Client: The target is a carrier domain-containing protein from Verrucomicrobiales.

Target sequence: MPQAPITPDSVIELLTSEHILEPQEPIAPDTDLFTLGLDSMAMMQLLLQIEERFRLSVSPAEMTRDRFATAGALASFLGEKRRLAA

Starting antibody Fv, numbered sequentially along each chain: VH: EVQLVESGGGLVQPGRSLRLSCTASGFTLSDYIMSWVRQAPGKGLEWVAEIASFFATGHTEYAESVKGRFTISRDDSKSIVYLQMNSLRTEDTALYYCTRTDIDISYVVKYFYQYMAVWGKGTTVTVSS VL: DIQMTQSPSSVSASVGDRVTITCRASQSIYKWLNWYQQKPGKAPKLLIYAASTLQSGVPSRFSGSGSGTDFTLTISSLQPEDFASYFCQQAKRLPVTFGGGTKVEME

Modelled complex:
Amino acid sequence: MPQAPITPDSVIELLTSEHILEPQEPIAPDTDLFTLGLDSMAMMQLLLQIEERFRLSVSPAEMTRDRFATAGALASFLGEKRRLAA
Amino acid sequence: EVQLVESGGGLVQPGRSLRLSCTASGFTLSDYIMSWVRQAPGKGLEWVAEIASFFATGHTEYAESVKGRFTISRDDSKSIVYLQMNSLRTEDTALYYCTRTDIDISYVVKYFYQYMAVWGKGTTVTVSS
Amino acid sequence: DIQMTQSPSSVSASVGDRVTITCRASQSIYKWLNWYQQKPGKAPKLLIYAASTLQSGVPSRFSGSGSGTDFTLTISSLQPEDFASYFCQQAKRLPVTFGGGTKVEME
């Protein structure tokens, strides 16, 4: 099975299609996700969906605020994580 | 054998400070979300604060009504959760419960279920002139 | 914030009655709704999580249903120990919010 691409757009699609965030306006790659409600409950759901969609496990020690602050930052972190796992 | 025991409540004047303690036994504190929930006399339940270890830098969140005045913290070595309450107001008068949030996972629906499975008996805070 | 509206605020019932309590969320919370029972002078006790899953040790006369915004707790045949207050709680977003409670009291 081909791996799903990891881009800011695919992260944004994951966040909205899985109802992790329910913004009133479209999310941009640089939108601050914490101000949109990326709380501890949403973070746990996001980790599960990252594993399902991208086949990557993110540990609590890897969950820094700067890596999860925007869809762009998260896509970069996950992309790097995937490259290192290869 | 799993227990939460709150202490530190009392009668205080408005503007003063109080620190609540929640002593946990029968489980490893750092594996769970721990919360404070309060209940004013004859009223419903209001979530106050939570602390979790899911992030590298830790996680705390507060109800808007207490933000900037209350601080939740924990000491894993002593198995104690604290609630530091500053600038107390009469509307902070309540029975304060410590709670443990359990997380259950369903791989079928791909969600974490969160619920407050363990509650202490509470400690009473009365803020009055 | 997600507001939880619970009704009725109280109900008078007799042992053996079917009691139904409703809870409405101000936005969809899917199935992330918990129910708690609280007896006078006691801490709340979890009854149901994920809208319909009974916590271990909870009698089968308790059931929960609903998804989205509208949820129901049902006690199929009220027992003497069931006279208590009942609270719903959403588990979708912070801040955690509770319904206002329903007091079930003896008629």

Consultant: All structures and binding effects discussed here are computed rather than measured.

Client: Would heavy-chain Phe55 to Ile, in CDR-H2, bind the target more weakly than the starting design, or more strongly?

Consultant: Probably neither; the prediction is roughly equal. Phe55 rests against target Ser40, Met43 and Met63. Isoleucine is also hydrophobic, but the mutant cannot be placed reliably enough to say whether it fills that spot. The starting design remains the current lead.

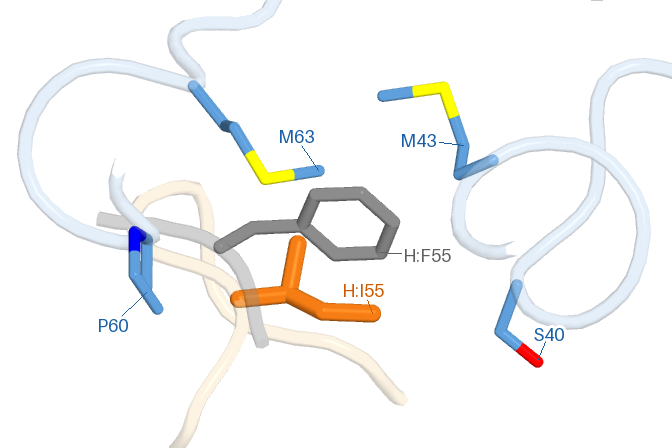
Heavy-chain Phe55 to Ile, overlaid on the earlier pose, with the old side chain gray, the new one orange, and target Ser40, Met43, Pro60 and Met63 blue. Throughout, dashed lines are the polar contacts of just the one model drawn; the description keeps to bonds found in a majority of the models.

Client: If light-chain Ser28 to Gly and Leu94 to Met were made together, would binding suffer?

Consultant: No, it is predicted to hold steady. In CDR-L1, Ser28 only grazes target Glu22, and glycine has no lasting contact. In CDR-L3, Met94 keeps leucine's packing and backbone hydrogen bond with target Asp39 and also reaches Met41. That gain may be offset, since heavy-chain His59 loses its hydrogen bond to target Ser40, and light-chain Lys92 its salt bridge to Glu22.

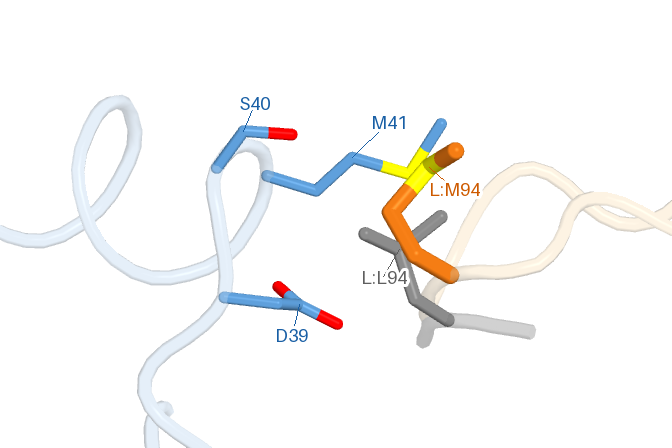
Light-chain Leu94 to Met, with target Asp39, Ser40 and Met41.

Client: Does light-chain Tyr30 to Arg, in CDR-L1, make the antibody stickier?

Consultant: No, it is modelled as about equally sticky. Tyrosine lies against target His19, whereas arginine only brushes Glu18 and His19. Heavy-chain Phe54 gains contact with target Pro60, which may compensate.

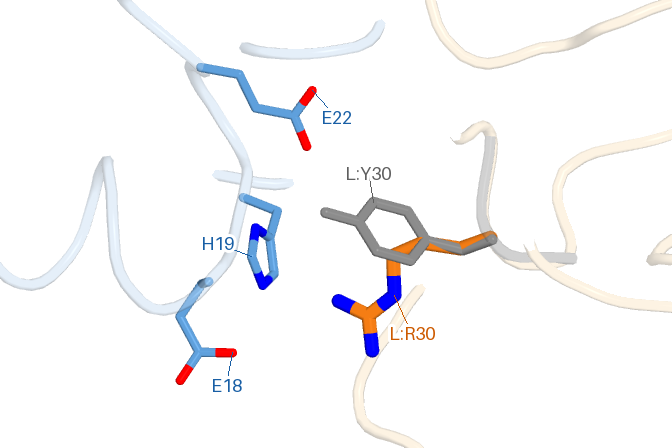
Light-chain Tyr30 to Arg, with target Glu18, His19 and Glu22.

Client: How would you rate heavy-chain Ala56 to Val together with light-chain Tyr30 to Gln?

Consultant: Neutral, by prediction. Ala56, in CDR-H2, touches target Ala61 and shares a backbone hydrogen bond with Pro60. Valine merely skims Ala61, as Gln30 does target His19. Heavy-chain His59 lets go of target Ser40, while heavy-chain Phe55 picks up target Phe34. The lost contacts appear replaceable.

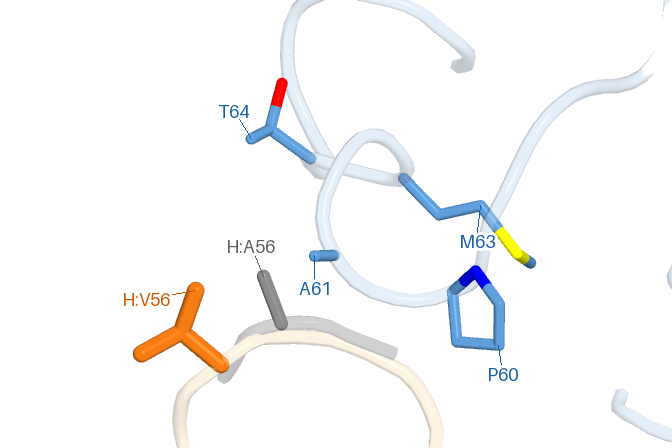
Heavy-chain Ala56 to Val, with target Pro60, Ala61, Met63 and Thr64.

Client: Does heavy-chain Phe112 to Trp, in CDR-H3, render the antibody less effective at binding?

Consultant: No, it is expected to be equally effective. Tryptophan keeps the contacts with target Met44 and Leu48 and the backbone hydrogen bond to Gln45, though it no longer lies against that glutamine. This hydrophobic helix face seems to accept a larger ring without rewarding it.

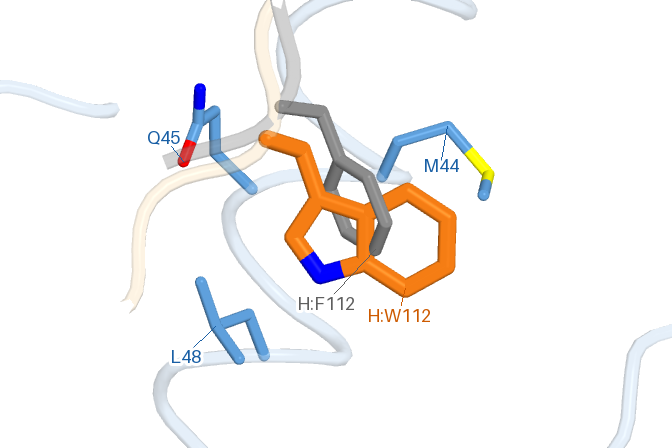
Heavy-chain Phe112 to Trp, with target Met44, Gln45 and Leu48.

Client: If I dropped light-chain Arg93 to Ile from the panel, would I miss a better binder?

Consultant: No, drop it; predicted binding declines. This CDR-L3 arginine donates a hydrogen bond to the backbone of target Ile20, which an isoleucine side chain cannot do. That may explain the loss, although the mutant's pose is uncertain.

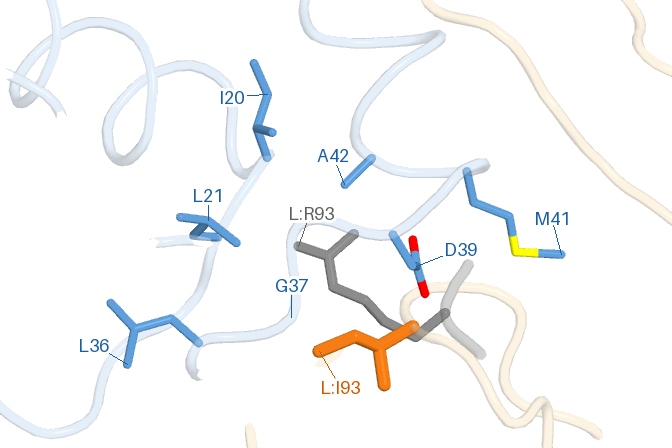
Light-chain Arg93 to Ile, with target Ile20, Leu21, Leu36, Gly37, Asp39, Met41 and Ala42.

Client: Would heavy-chain Ala56 to Leu bind more weakly than the current lead, or more strongly?

Consultant: Probably neither; computed binding is roughly equal. Leucine trades alanine's contacts with target Pro60 and Ala61 for packing against Met63, and heavy-chain Ile103 meets target Met44. It looks like an even exchange.

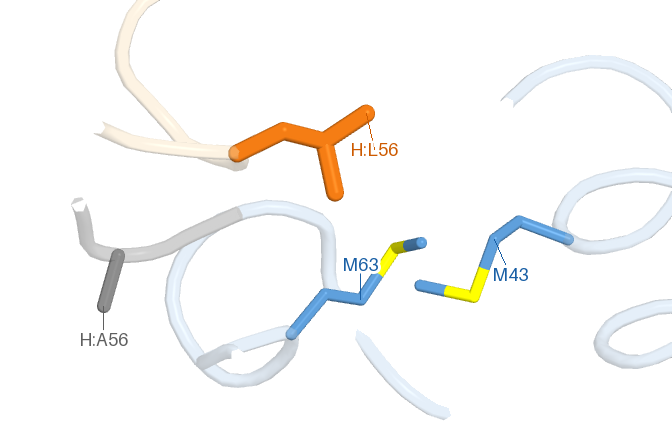
Heavy-chain Ala56 to Leu, with the old binder overlaid on the new pose beside target Met43 and Met63.

Client: If light-chain Ala91 to Arg and Arg93 to Glu were both made, would binding suffer?

Consultant: Yes, it is predicted to suffer. Ala91, in CDR-L3, sits at the edge of target Met41, and Arg93 bonds to the backbone of target Ile20. The mutant has no dependable pose. Arginine might crowd Met41, and glutamate cannot donate that hydrogen bond, but neither change can be blamed alone.

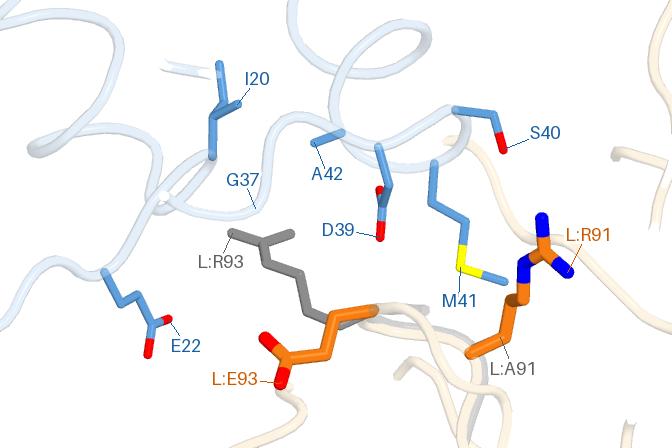
Light-chain Ala91 to Arg and Arg93 to Glu, overlaid on the earlier pose, with target Ile20, Glu22, Gly37, Asp39, Ser40, Met41 and Ala42.

Client: Does heavy-chain Tyr111 to Arg, in CDR-H3, make the antibody stickier?

Consultant: Yes, it is predicted to be stickier. Tyrosine leans on target Gln45 and hydrogen-bonds to the backbone of Glu18. Arginine gives up the packing, keeps the bond and adds a salt bridge to Glu18. Pairing with that helix's negative charge probably drives the gain.

Elsewhere, heavy-chain Phe55 meets target Phe34 and light-chain Tyr30 meets target Glu22, while heavy-chain Ala56 leaves target Ala61 and heavy-chain His59 loses its bond to target Ser40. This mutant becomes the current lead.

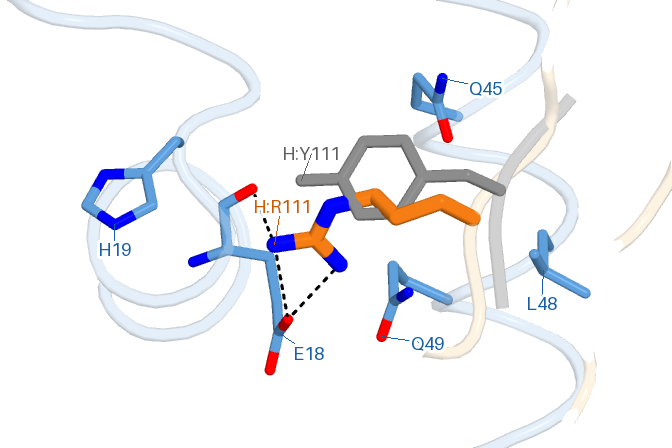
Heavy-chain Tyr111 to Arg, with target Glu18, His19, Gln45, Leu48 and Gln49.

Client: Rate light-chain Lys92 to Tyr, in CDR-L3, for its effect on binding.

Consultant: Most likely neutral, as modelled. Lysine's salt bridge with target Glu22 gives way to hydrogen bonds with Glu22 and the His19 backbone. This target loop seems to accept either polar arrangement.

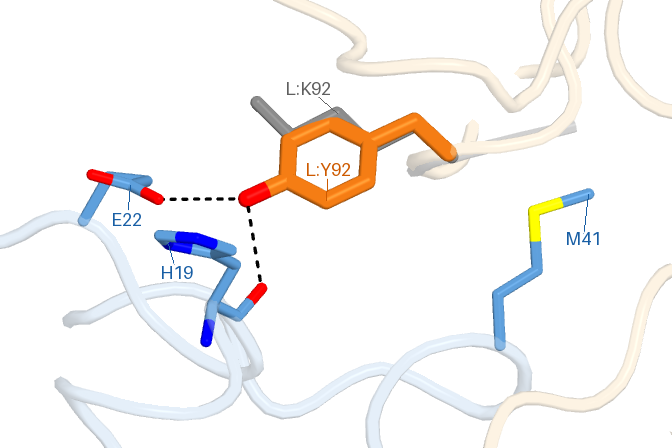
Light-chain Lys92 to Tyr, with target His19, Glu22 and Met41.

Client: Does light-chain Ala91 to Tyr make binding less effective?

Consultant: Yes, it is computed to be less effective. Alanine makes only glancing contact with target Met41, and the mutant's placement is unclear. The earlier mutant carrying arginine here also fares worse, so space may be tight.

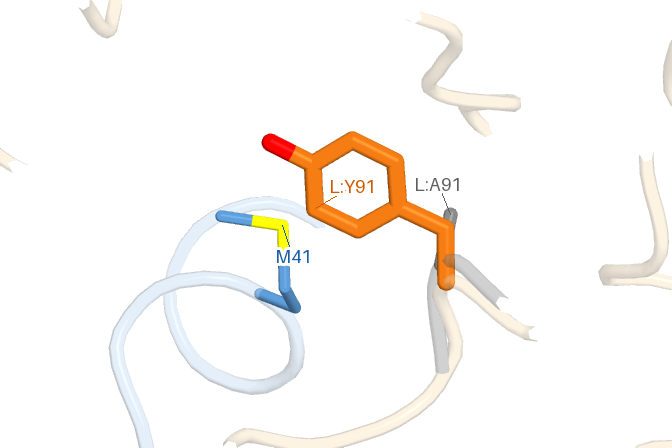
Light-chain Ala91 to Tyr, with target Met41.

Client: If I dropped heavy-chain Phe112 to Ile, would I miss a better binder?

Consultant: Yes, keep it; it is predicted to bind better and becomes the current lead. Isoleucine retains target Met44, Leu48 and the backbone bond to Gln45, while shedding the packing against Gln45. Tryptophan does the same without benefit, so those contacts don't explain the gain. A compact side chain may let neighbouring loops settle, as heavy-chain Phe54 now reaches target Met43.

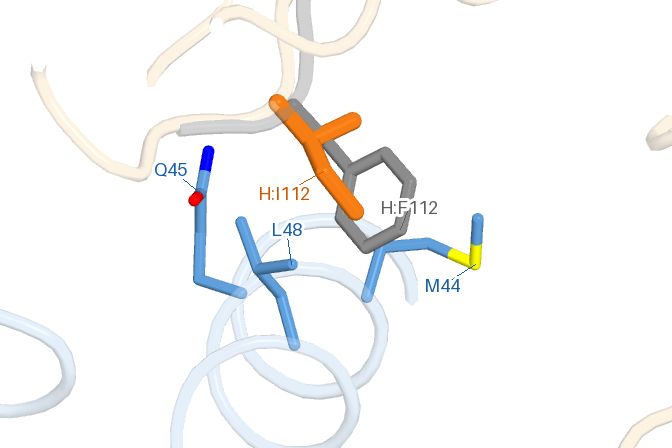
Heavy-chain Phe112 to Ile, with target Met44, Gln45 and Leu48.

Client: Would heavy-chain Lys110 to Arg with Arg111 to Tyr bind more weakly than the current lead, or more strongly?

Consultant: More weakly, the predictions suggest. Arg110 preserves lysine's backbone hydrogen bond to target Gln49 and adds contact with Glu52. Tyr111 returns to target Gln45 and forfeits the Glu18 salt bridge. Given the earlier single change at 111, that forfeit is the likelier cause, and the current lead stands.

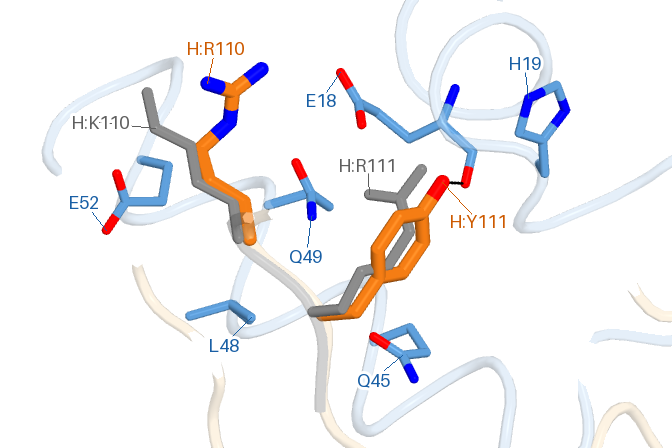
Heavy-chain Lys110 to Arg and Arg111 to Tyr, with target Glu18, His19, Gln45, Leu48, Gln49 and Glu52.

Client: If heavy-chain Ala56 to Gly were made, would binding suffer?

Consultant: No, it is expected to hold steady. In the current lead, alanine's backbone bonds to that of target Met63, whereas glycine just brushes Pro60 and Met63. That bond apparently contributes little.

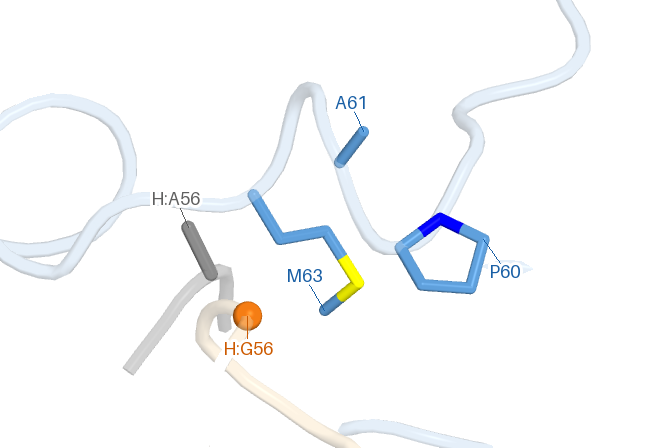
Heavy-chain Ala56 to Gly, with target Pro60, Ala61 and Met63.

Client: Does light-chain Arg93 to Phe make the antibody stickier?

Consultant: No, it is modelled as less sticky. Here arginine only skims target Glu22, Asp39 and Met41. Phenylalanine settles against Glu22, light-chain Lys92 gains a bond to the target's His19 backbone, and light-chain Leu94 reaches Met41. These contacts don't explain the decline, though a positive charge may suit the acidic surroundings better.

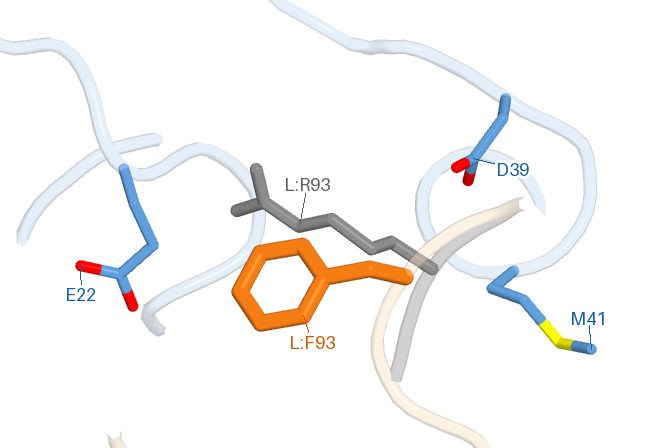
Light-chain Arg93 to Phe, with target Glu22, Asp39 and Met41.

Client: How do you rate heavy-chain Gln114 to Phe, in CDR-H3?

Consultant: Beneficial, by prediction. Both side chains lie against target Met41 and Met44, but an aromatic ring probably suits methionines better than a polar amide does. Light-chain Leu94 and Val96 also close in on Met41, and heavy-chain Ile112 on target Gln45, while heavy-chain Ile103 leaves Met44. This mutant becomes the current lead.

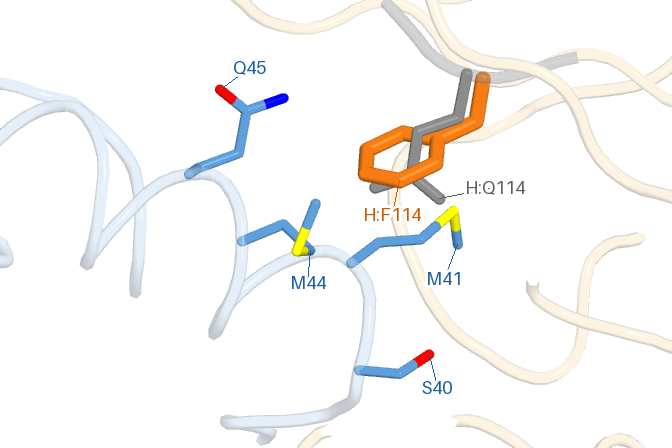
Heavy-chain Gln114 to Phe, with target Ser40, Met41, Met44 and Gln45.

Client: Do heavy-chain Ala52 to Val and light-chain Trp32 to Phe together make binding less effective?

Consultant: No, it is predicted to be more effective, and both join the current lead. In CDR-H2, Ala52 has no stable target contact, while valine grazes Ser40. In CDR-L1, either ring at 32 scarcely reaches target Gln45. Light-chain Lys92 swaps its salt bridge with target Glu22 for a bond to the His19 backbone. These small shifts leave the gain unexplained, and neither change can take sole credit.

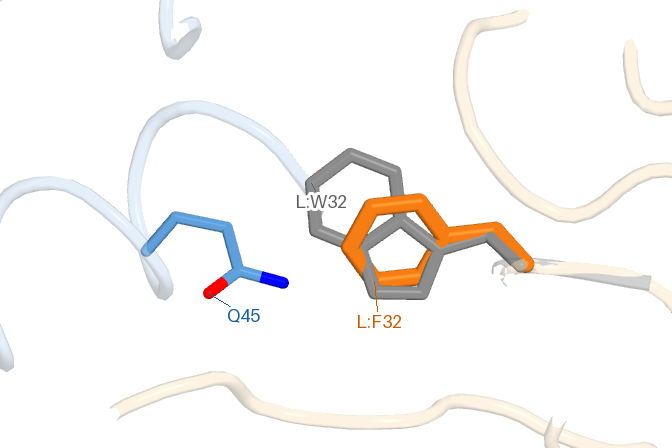
Light-chain Trp32 to Phe, with target Gln45.

Client: If I dropped heavy-chain Ala56 to Lys, would I miss a better binder?

Consultant: No, computed binding is about the same. Alanine now only skirts target Pro60 and Met63, and lysine only Met63, so the added charge seems to find no partner. The current lead stays.

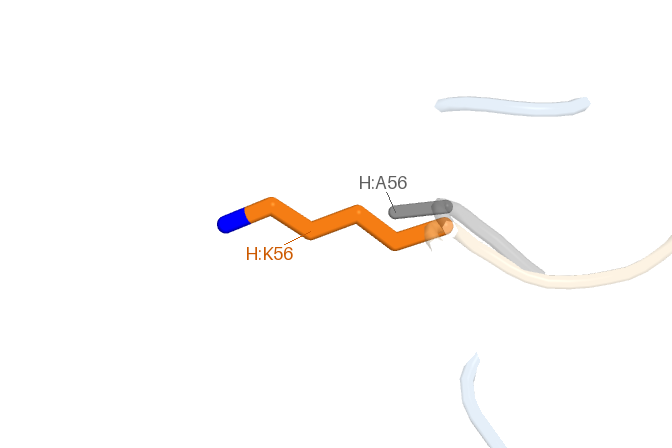
Heavy-chain Ala56 to Lys, with no target residue close enough to draw.

Client: Which design ranks best overall?

Consultant: The one carrying heavy-chain Ala52 to Val, Tyr111 to Arg, Phe112 to Ile and Gln114 to Phe, plus light-chain Trp32 to Phe. It is predicted to bind far better than the starting design, with a confidently modelled interface.

Its sequence: VH: EVQLVESGGGLVQPGRSLRLSCTASGFTLSDYIMSWVRQAPGKGLEWVAEIVSFFATGHTEYAESVKGRFTISRDDSKSIVYLQMNSLRTEDTALYYCTRTDIDISYVVKRIYFYMAVWGKGTTVTVSS VL: DIQMTQSPSSVSASVGDRVTITCRASQSIYKFLNWYQQKPGKAPKLLIYAASTLQSGVPSRFSGSGSGTDFTLTISSLQPEDFASYFCQQAKRLPVTFGGGTKVEME

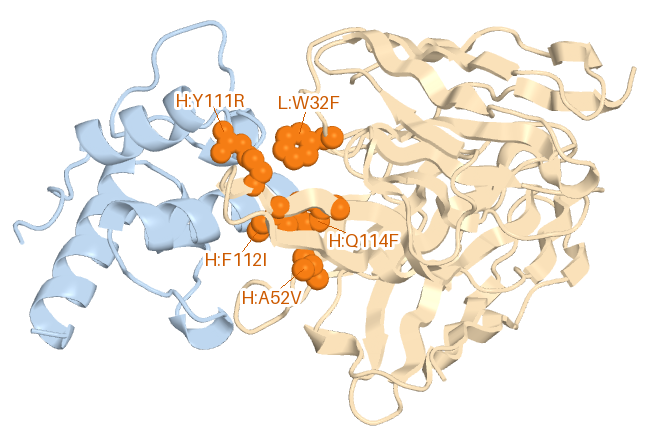
The whole final complex, with the target pale blue, the binder pale orange and the side chains that differ from the start as orange spheres.

Client: What does this target want from a binder?

Consultant: The predictions favor hydrophobic cover for its methionine-rich helical surface. Heavy-chain Ile112 and Phe114, helped by light-chain Leu94 and Val96, cover target Met41, Met44 and Leu48. Compact isoleucine is preferred to a ring at 112, and a ring to an amide at 114. Heavy-chain Phe54 and Phe55 extend the cover over target Met43 and Met63.

Around that patch, they favor polar partners: heavy-chain Arg111 for target Glu18, heavy-chain Glu50 for target Ser40, and light-chain Lys92 and Arg93 for the target's loop backbone. Heavy-chain Val52 and light-chain Phe32 are favored as a pair, while heavy-chain 56 tolerates varied side chains without gain. The things to avoid, on these predictions, are bulk at light-chain 91 and losing the arginine at light-chain 93 or heavy-chain 111.